Client: The target is YoeB, a bacterial endoribonuclease: MAVLFPPRDDPARLIVLDEQVLADLTYWIRTEPRTAMRIVQLIEHASRDPLQGIGKPEPLKHRGADYWSRRITQEHRLVYLVRSDRVVFIQARYHY

The starting design is an 89-residue minibinder: NKKKKKLKKLLSSEESDEEMFELIMEMREEYAGEEDGDEKEEILKQLLLQMNLFLYLFGNAGYEISEVEIEIVKREKNDSIEMVIRLKQ

The two are predicted to dock like this:
């Protein structure tokens, strides 16, 4: 039964937050808390299924293999690096 | 106890974003208001506040965390700090 349910049942990889993501989250908490909550949601989803899901995940081929982005808003992106055992979140502000 | 009461209210109900923001800013200001003048200690307090704010937000979203570690990562120019989180399965 549980095997038939959606991808949210997938085991999460380790979530690694770089200092820049912590600073970006502090910015969003101060300025637009709903956006901070969306970023938290995007982080959790990416940790379970890094290549598909909410936020229109796109590879960032010019940055290097295994770099991906998801949309926070039209102006802002969540950028992360996918590894076999973890997802490294690099940036949660600006468009790159 | 007032801060704990506010936190329970946020965790247990759908309060406005403005009330949640005010609670988070009160916690941040409490850390920043210490009389210690050591610049390095102040930087560390700000990082701890940022990490605590993330943990509160993550819990508010309903995600359970089983482990949190802080790692110092050596870089070519400057060392950086990474927060490593394991979600409960």
């Amino acid at each position: 039964m549980a095997v038939l349910f959606p991808p949210r049942d997938d085991p999460a990889r380790l979530i690694v937050l770089d200092e820049q993501v912590l600073a970006d989250l502090t910015y969003w908490i101060r300025t637009e808390p709903r956006t901070a909550m969306r970023i938290v949601q995007l982080i959790e989803h990416a940790s379970r299924d890094p290549l598909q899901g909410i936020g229109k995940p796109e590879p960032l081929k010019h940055r290097g293999a295994d770099y991906w982005s998801r949309r926070i808003t039209q102006e802002h992106r969540l950028v992360y690096l996918v590894r076999s055992d973890r997802v490294v979140f690099i940036q949660a502000r600006y468009h790159y | 106890n007032k801060k704990k009461k506010k936190l329970k209210k946020l965790l247990s109900s759908e309060e406005s974003d403005e009330e949640m923001f005010e609670l988070i800013m009160e916690m941040r200001e409490e850390y920043a208001g210490e009389e210690d003048g050591d610049e390095k200690e102040e930087i560390l307090k700000q990082l701890l506040l940022q990490m605590n704010l993330f943990l509160y937000l993550f819990g508010n979203a309903g995600y359970e965390i089983s482990e949190v570690e802080i790692e110092i990562v050596k870089r070519e120019k400057n060392d950086s700090i990474e927060m490593v989180i394991r979600l409960k399965q």

How does it sit?

Consultant: All structures and outcomes here are model predictions, untested by experiment. The binder's second strand pairs with a target strand, making backbone hydrogen bonds from I81, M83 and I85 to the target's E19, L17 and I15. Its third helix lays L53, F54, L57 and F58 over a hydrophobic patch that includes the target's L25, I29, V40 and I43. Each design is compared with the best so far, the parent sequence.

Client: What happens to binding with L to F at position 53, Y to Q at 63, E to S at 82 and I to Q at 85? The old residues touch the target's I29, E44, V16 and I15, respectively.

Consultant: Predicted binding gets much weaker, with no reliable pose. Polar glutamine may suit the greasy I15 poorly, but the four swaps cannot be separated.

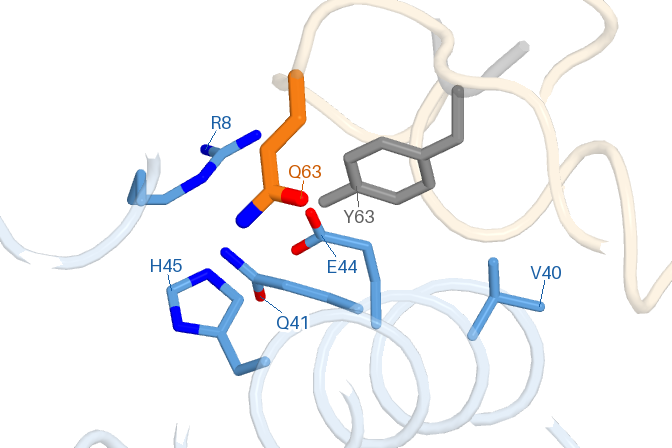
Y to Q at position 63, overlaid on the parent's pose near the target's V40, Q41 and E44, with the old side chain gray, the new orange and target residues blue. The close-ups each come from a single predicted structure, whose polar contacts are dashed; the description keeps to bonds found in a majority of the models.

Client: Are Y to A at position 63, D to N at 79, E to R at 82 and L to A at 87 tolerated? Y63 meets the target's E44, E82 its V16, and L87 its A12 and I15; D79 has no lasting contact.

Consultant: No, predicted affinity drops sharply, and the binder has no clear placement. The two alanines plausibly remove too much packing surface.

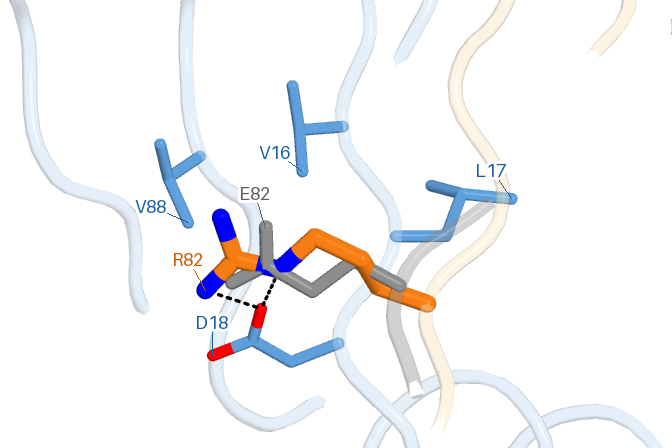
E to R at position 82, by the target's V16 and D18.

Client: Is the design with Q to E at position 50 and M to L at 83 predicted to bind more strongly? Both old residues touch the target's L22, and M83 also its L17.

Consultant: No, it appears weaker. L83 keeps the methionine's contacts, but E50 only grazes the target's T26, and I81 loses its backbone pairing with the target's E19. Loosening at that end of the strand may be the cost.

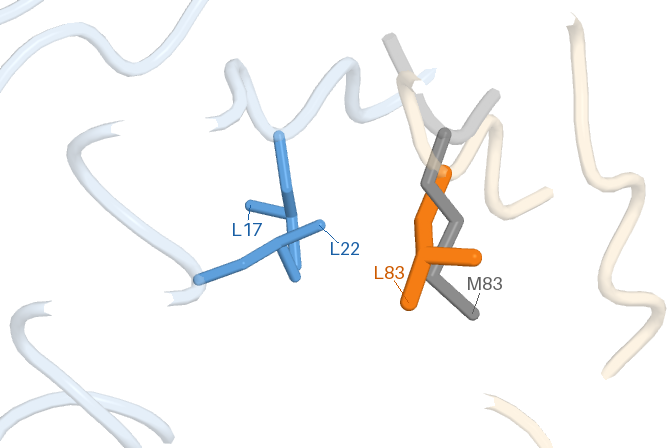
M to L at position 83, by the target's L17 and L22.

Client: Will M to G at position 20, Q to H at 50, L to Q at 53 and L to F at 87 strengthen engagement? The originals rest on the target's M37, L22, I29 and A12/I15, respectively.

Consultant: No, far weaker engagement is expected, and no convincing complex forms. Glycine can destabilize a helix and glutamine removes a hydrophobic contact, so either could contribute.

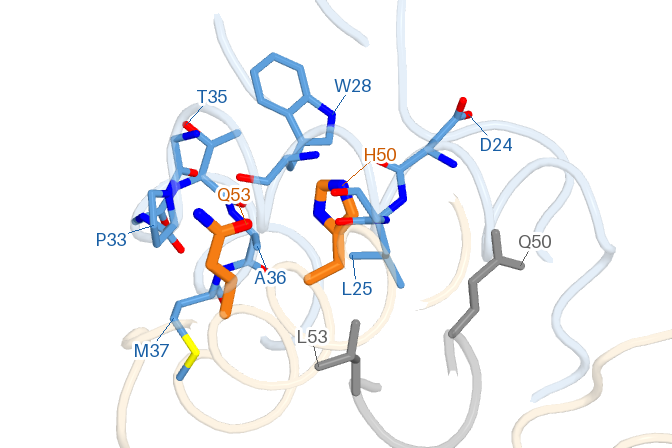
Q to H at position 50 and L to Q at 53, overlaid on the parent's pose near the target's L25, T26 and M37.

Client: Estimate the effect of S to H at position 80, I to N at 81, E to I at 82 and M to V at 83. This stretch runs along the target's V16, L17, E19 and L22.

Consultant: It likely impairs binding severely; the model finds no dependable pose. Rewriting four consecutive residues may disturb the strand pairing.

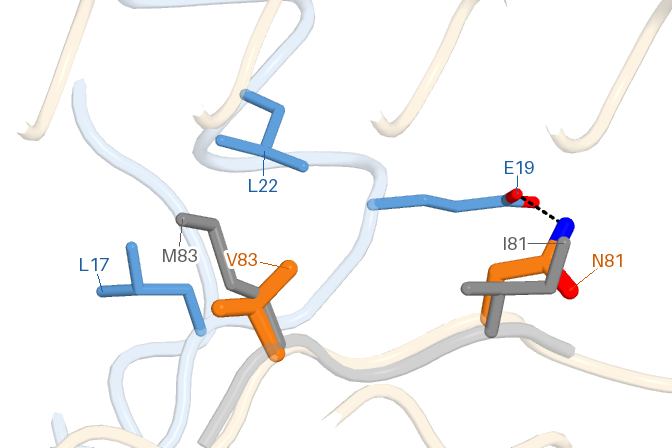
I to N at position 81 and M to V at 83, by the target's L17, E19 and L22.

Client: What happens with D to Y at position 17, L to I at 57, E to D at 82 and V to I at 84? D17 forms a salt bridge with the target's R34, L57 covers its M37 and V40, and the other two touch its V16.

Consultant: Computed binding falls steeply, leaving the pose uncertain. Tyrosine cannot keep the salt bridge, and aspartate, a poor strand former, retains a negative charge near the target's D18. Either might matter.

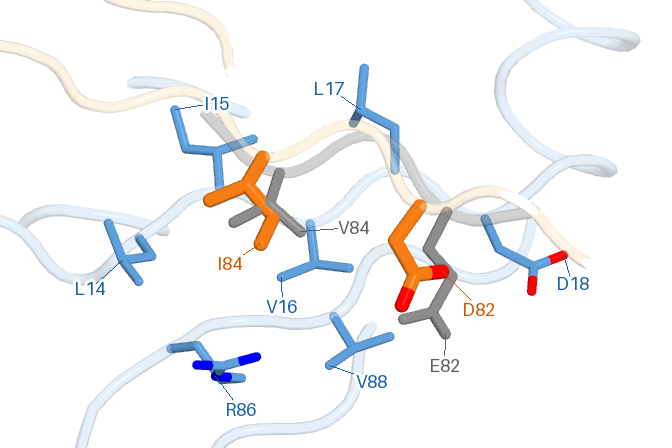
V to I at position 84 and E to D at 82, by the target's L14, V16 and D18.

Client: Is affinity preserved with D to E at position 17, F to Y at 21, L to I at 47 and R to V at 86? The binder's D17 pairs with the target's R34, F21 touches its P33 and R86 its L14; L47 makes no regular contact.

Consultant: No, much of the predicted affinity is lost, along with any trustworthy pose. Three swaps are chemically mild, and the contacts don't reveal the cause.

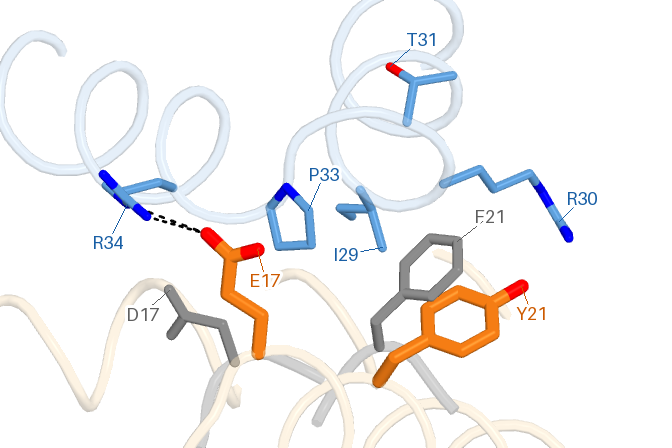
F to Y at position 21 and D to E at 17, by the target's P33 and R34.

Client: Does the design with Y to F at position 63 and M to Y at 83 bind more strongly? Y63 lies against the target's E44, and M83 against its L17 and L22.

Consultant: No, it appears far weaker in the prediction, with no settled placement. A rigid ring may fit poorly between those leucines, though the hydroxyl lost at 63 could also count.

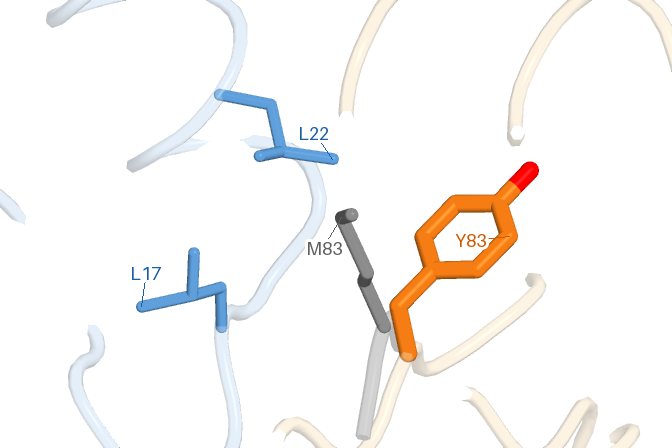
M to Y at position 83, by the target's L17 and L22.

Client: Will E to M at position 14 and I to V at 81 tighten engagement? The binder's E14 has no stable contact, while I81 hydrogen-bonds through its backbone to the target's E19.

Consultant: Yes, stronger engagement is predicted, and this becomes the parent sequence. V81 keeps those bonds and also nestles against E19, perhaps because it is more compact. M14 stays off the target but could act indirectly. The binder's M20 and F21 lose their contacts, so those seem dispensable.

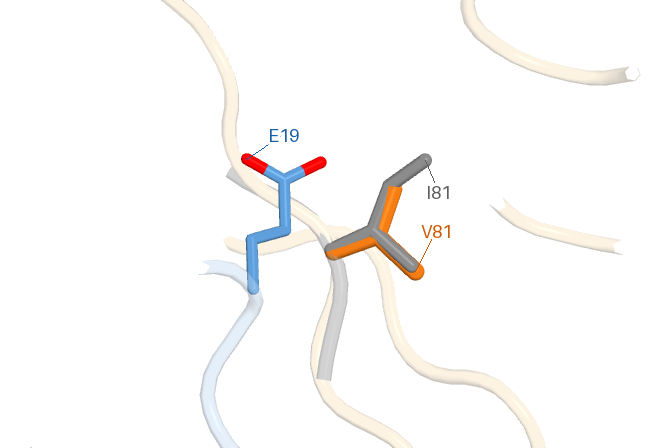
I to V at position 81, by the target's E19.

Client: Estimate the effect of K to E at positions 2 and 3, Q to E at 50 and Y to W at 56. Only Q50 consistently touches the target, at L22.

Consultant: Binding likely improves, and all four carry into the parent sequence. E50 now spans the target's L22, A23 and T26, while the binder's E71 gains a salt bridge to the target's R86. The other three remain out of contact. E50 also appeared in a weaker design, so any benefit seems to depend on context.

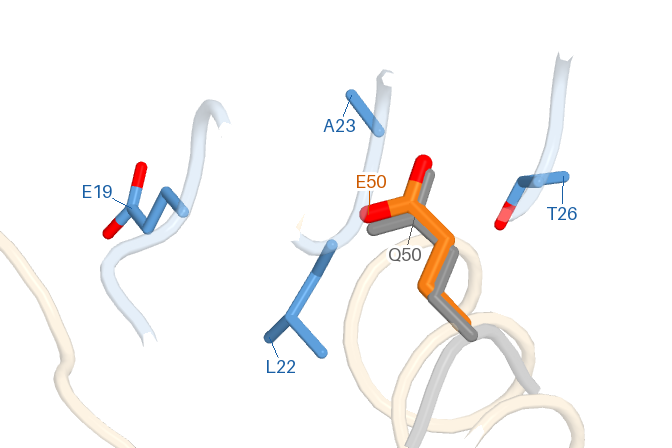
Q to E at position 50, by the target's L22, A23 and T26.

Client: What happens with F to A at position 54, K to E at 77, E to R at 82 and M to L at 83? Here F54 covers the target's L17, L22 and L25, E82 sits on its V16 near D18, and M83 touches its L17. K77 has no persistent contact.

Consultant: Predicted binding improves, giving a new parent sequence. R82 turns a like-charge encounter with the target's D18 into a salt bridge, despite lying near the target's R86. L83 reaches both L17 and L22, whereas A54 only brushes the three leucines. R82 and L83 each featured in weaker designs, so the combination probably matters; the smaller A54 may let helix and strand settle differently.

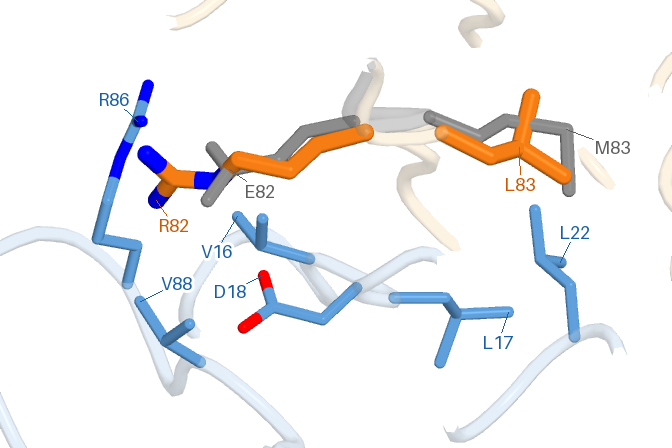
E to R at position 82 and M to L at 83, by the target's L17, D18 and L22.

Client: Are F to P at position 58 and L to M at 87 tolerated? F58 now rests on the target's V40 and I43, and L87 on its I15 and E44.

Consultant: No, the modelled loss of affinity is large. M87 keeps both contacts, but P58 no longer reaches I43. Proline is the likelier cause, since it removes the ring and tends to break helices.

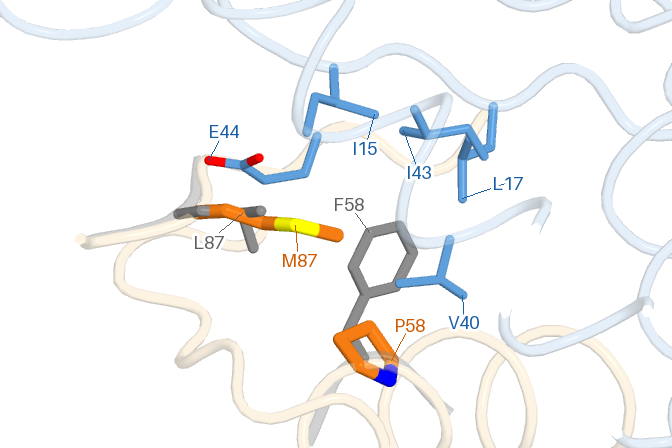
L to M at position 87 and F to P at 58, by the target's I15, V40 and I43.

Client: Is the design with Y to S at position 63 and R to V at 82 predicted to bind more strongly? Y63 covers the target's V40 and E44, and R82 bridges to its D18.

Consultant: No, it appears much weaker, without a credible pose. Losing the ring and the charge pair together probably explains it.

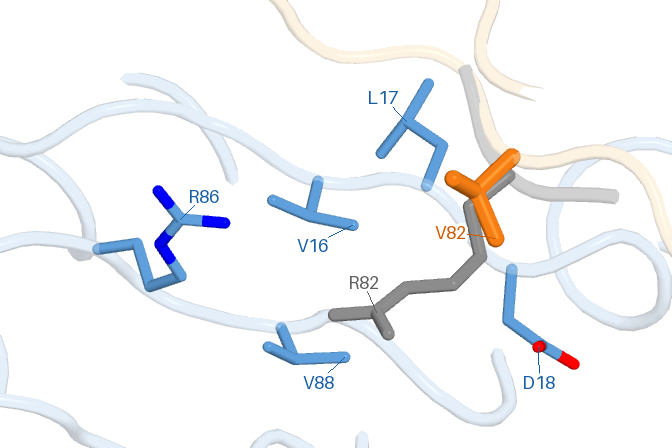
R to V at position 82, by the target's V16 and D18.

Client: Will V to F at position 81 and L to Y at 87 strengthen engagement? V81 sits against the target's E19, and L87 against its I15 and E44.

Consultant: No, weaker engagement is expected. F81 keeps a backbone hydrogen bond but loses the packing on E19. Y87 retains its contacts, yet nearby Q89 releases the target's D10 and P11. The rings may be too bulky for the strand's ends.

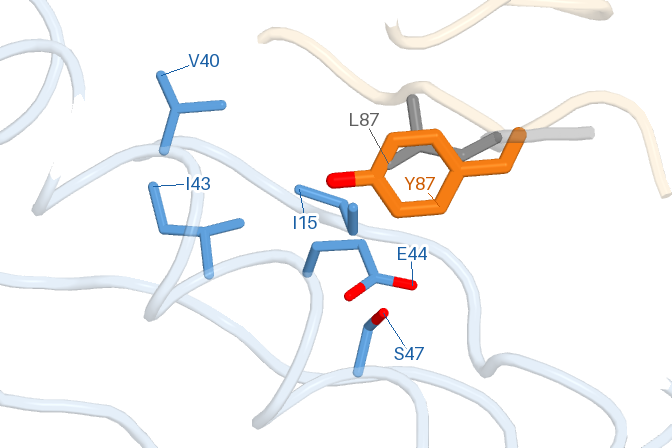
L to Y at position 87, by the target's I15 and E44.

Client: Estimate the effect of S to T at position 80, L to I at 83, V to I at 84 and R to I at 86. These line the target's E19, L17/L22, L14/V16 and A12/L14, respectively.

Consultant: They likely impair binding greatly. T80 loses contact, I83 loses its backbone bond to the target's L17, I84 shifts to its D18, and I86 drops the hydrogen bond to its A12. The strand seems to slip out of register.

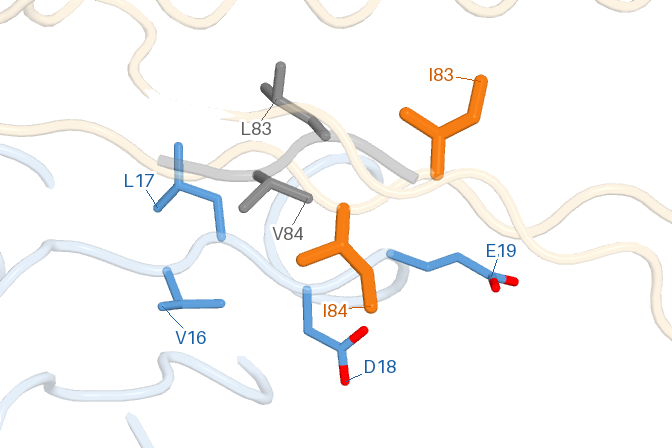
L to I at position 83 and V to I at 84, by the target's V16, L17 and D18, with the old binder overlaid on the new pose.

Client: What happens with E to N at position 50, L to V at 53, L to Y at 83 and V to Q at 84? E50 and L53 share the target's T26, L83 touches its L17 and L22, and V84 its L14 and V16.

Consultant: Predicted binding weakens greatly. N50 reaches only the target's L22, V53 scarcely meets its I29, and Y83 stops packing on its L17, although Q84 keeps its neighbors. Thinner packing from both helix and strand may be responsible.

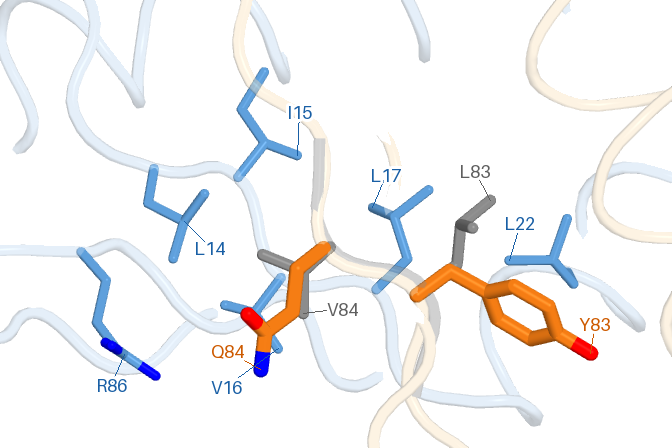
L to Y at position 83 and V to Q at 84, by the target's V16, L17 and L22.

Client: Are L to I at position 57, E to W at 71, R to F at 82 and V to W at 84 tolerated? L57 touches the target's I29, A36 and V40, and V84 its L14 and V16; E71 and R82 pair with its R86 and D18.

Consultant: No, computed affinity declines. I57 adds the target's M37 and W84 its R86, but both salt bridges vanish, as do hydrogen bonds to its A12 and D10. Extra packing apparently cannot replace them.

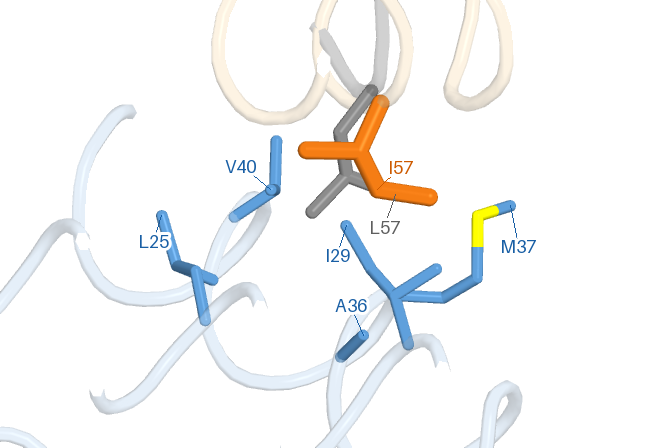
L to I at position 57, by the target's I29, M37 and V40.

Client: Which design is best overall?

Consultant: The one that introduces A54, E77, R82 and L83, while inheriting E2, E3, M14, E50, W56 and V81. It is predicted to bind far better than the start, with a confident interface.

Its sequence is: NEEKKKLKKLLSSMESDEEMFELIMEMREEYAGEEDGDEKEEILKQLLLEMNLALWLFGNAGYEISEVEIEIVKREENDSVRLVIRLKQ

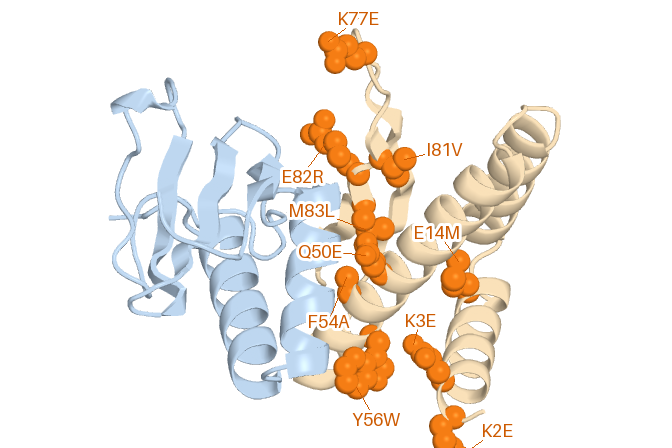
The final complex, with the target pale blue, the binder pale orange and side chains that differ from the start as orange spheres.

Client: What does this target want from a binder?

Consultant: The predictions favor a strand hydrogen-bonded to the target's I15, L17 and E19, with compact aliphatic side chains at binder positions 81, 83, 85 and 87. They favor charge pairs alongside: R82 with the target's D18, and E71 with the target's R86. On the helix, E50 and L53 meet the target's T26, while hydrophobic L57 and F58 cover its I29, V40 and I43; position 54 can be small. Y63, over the target's V40 and E44, is worth keeping, since every design replacing it loses its pose.

They disfavor proline in that helix, aromatic rings at 81, 83 or 87, valine or isoleucine at 83, and removing the salt bridges. Every swap comes with others, so these preferences are inferred from combinations.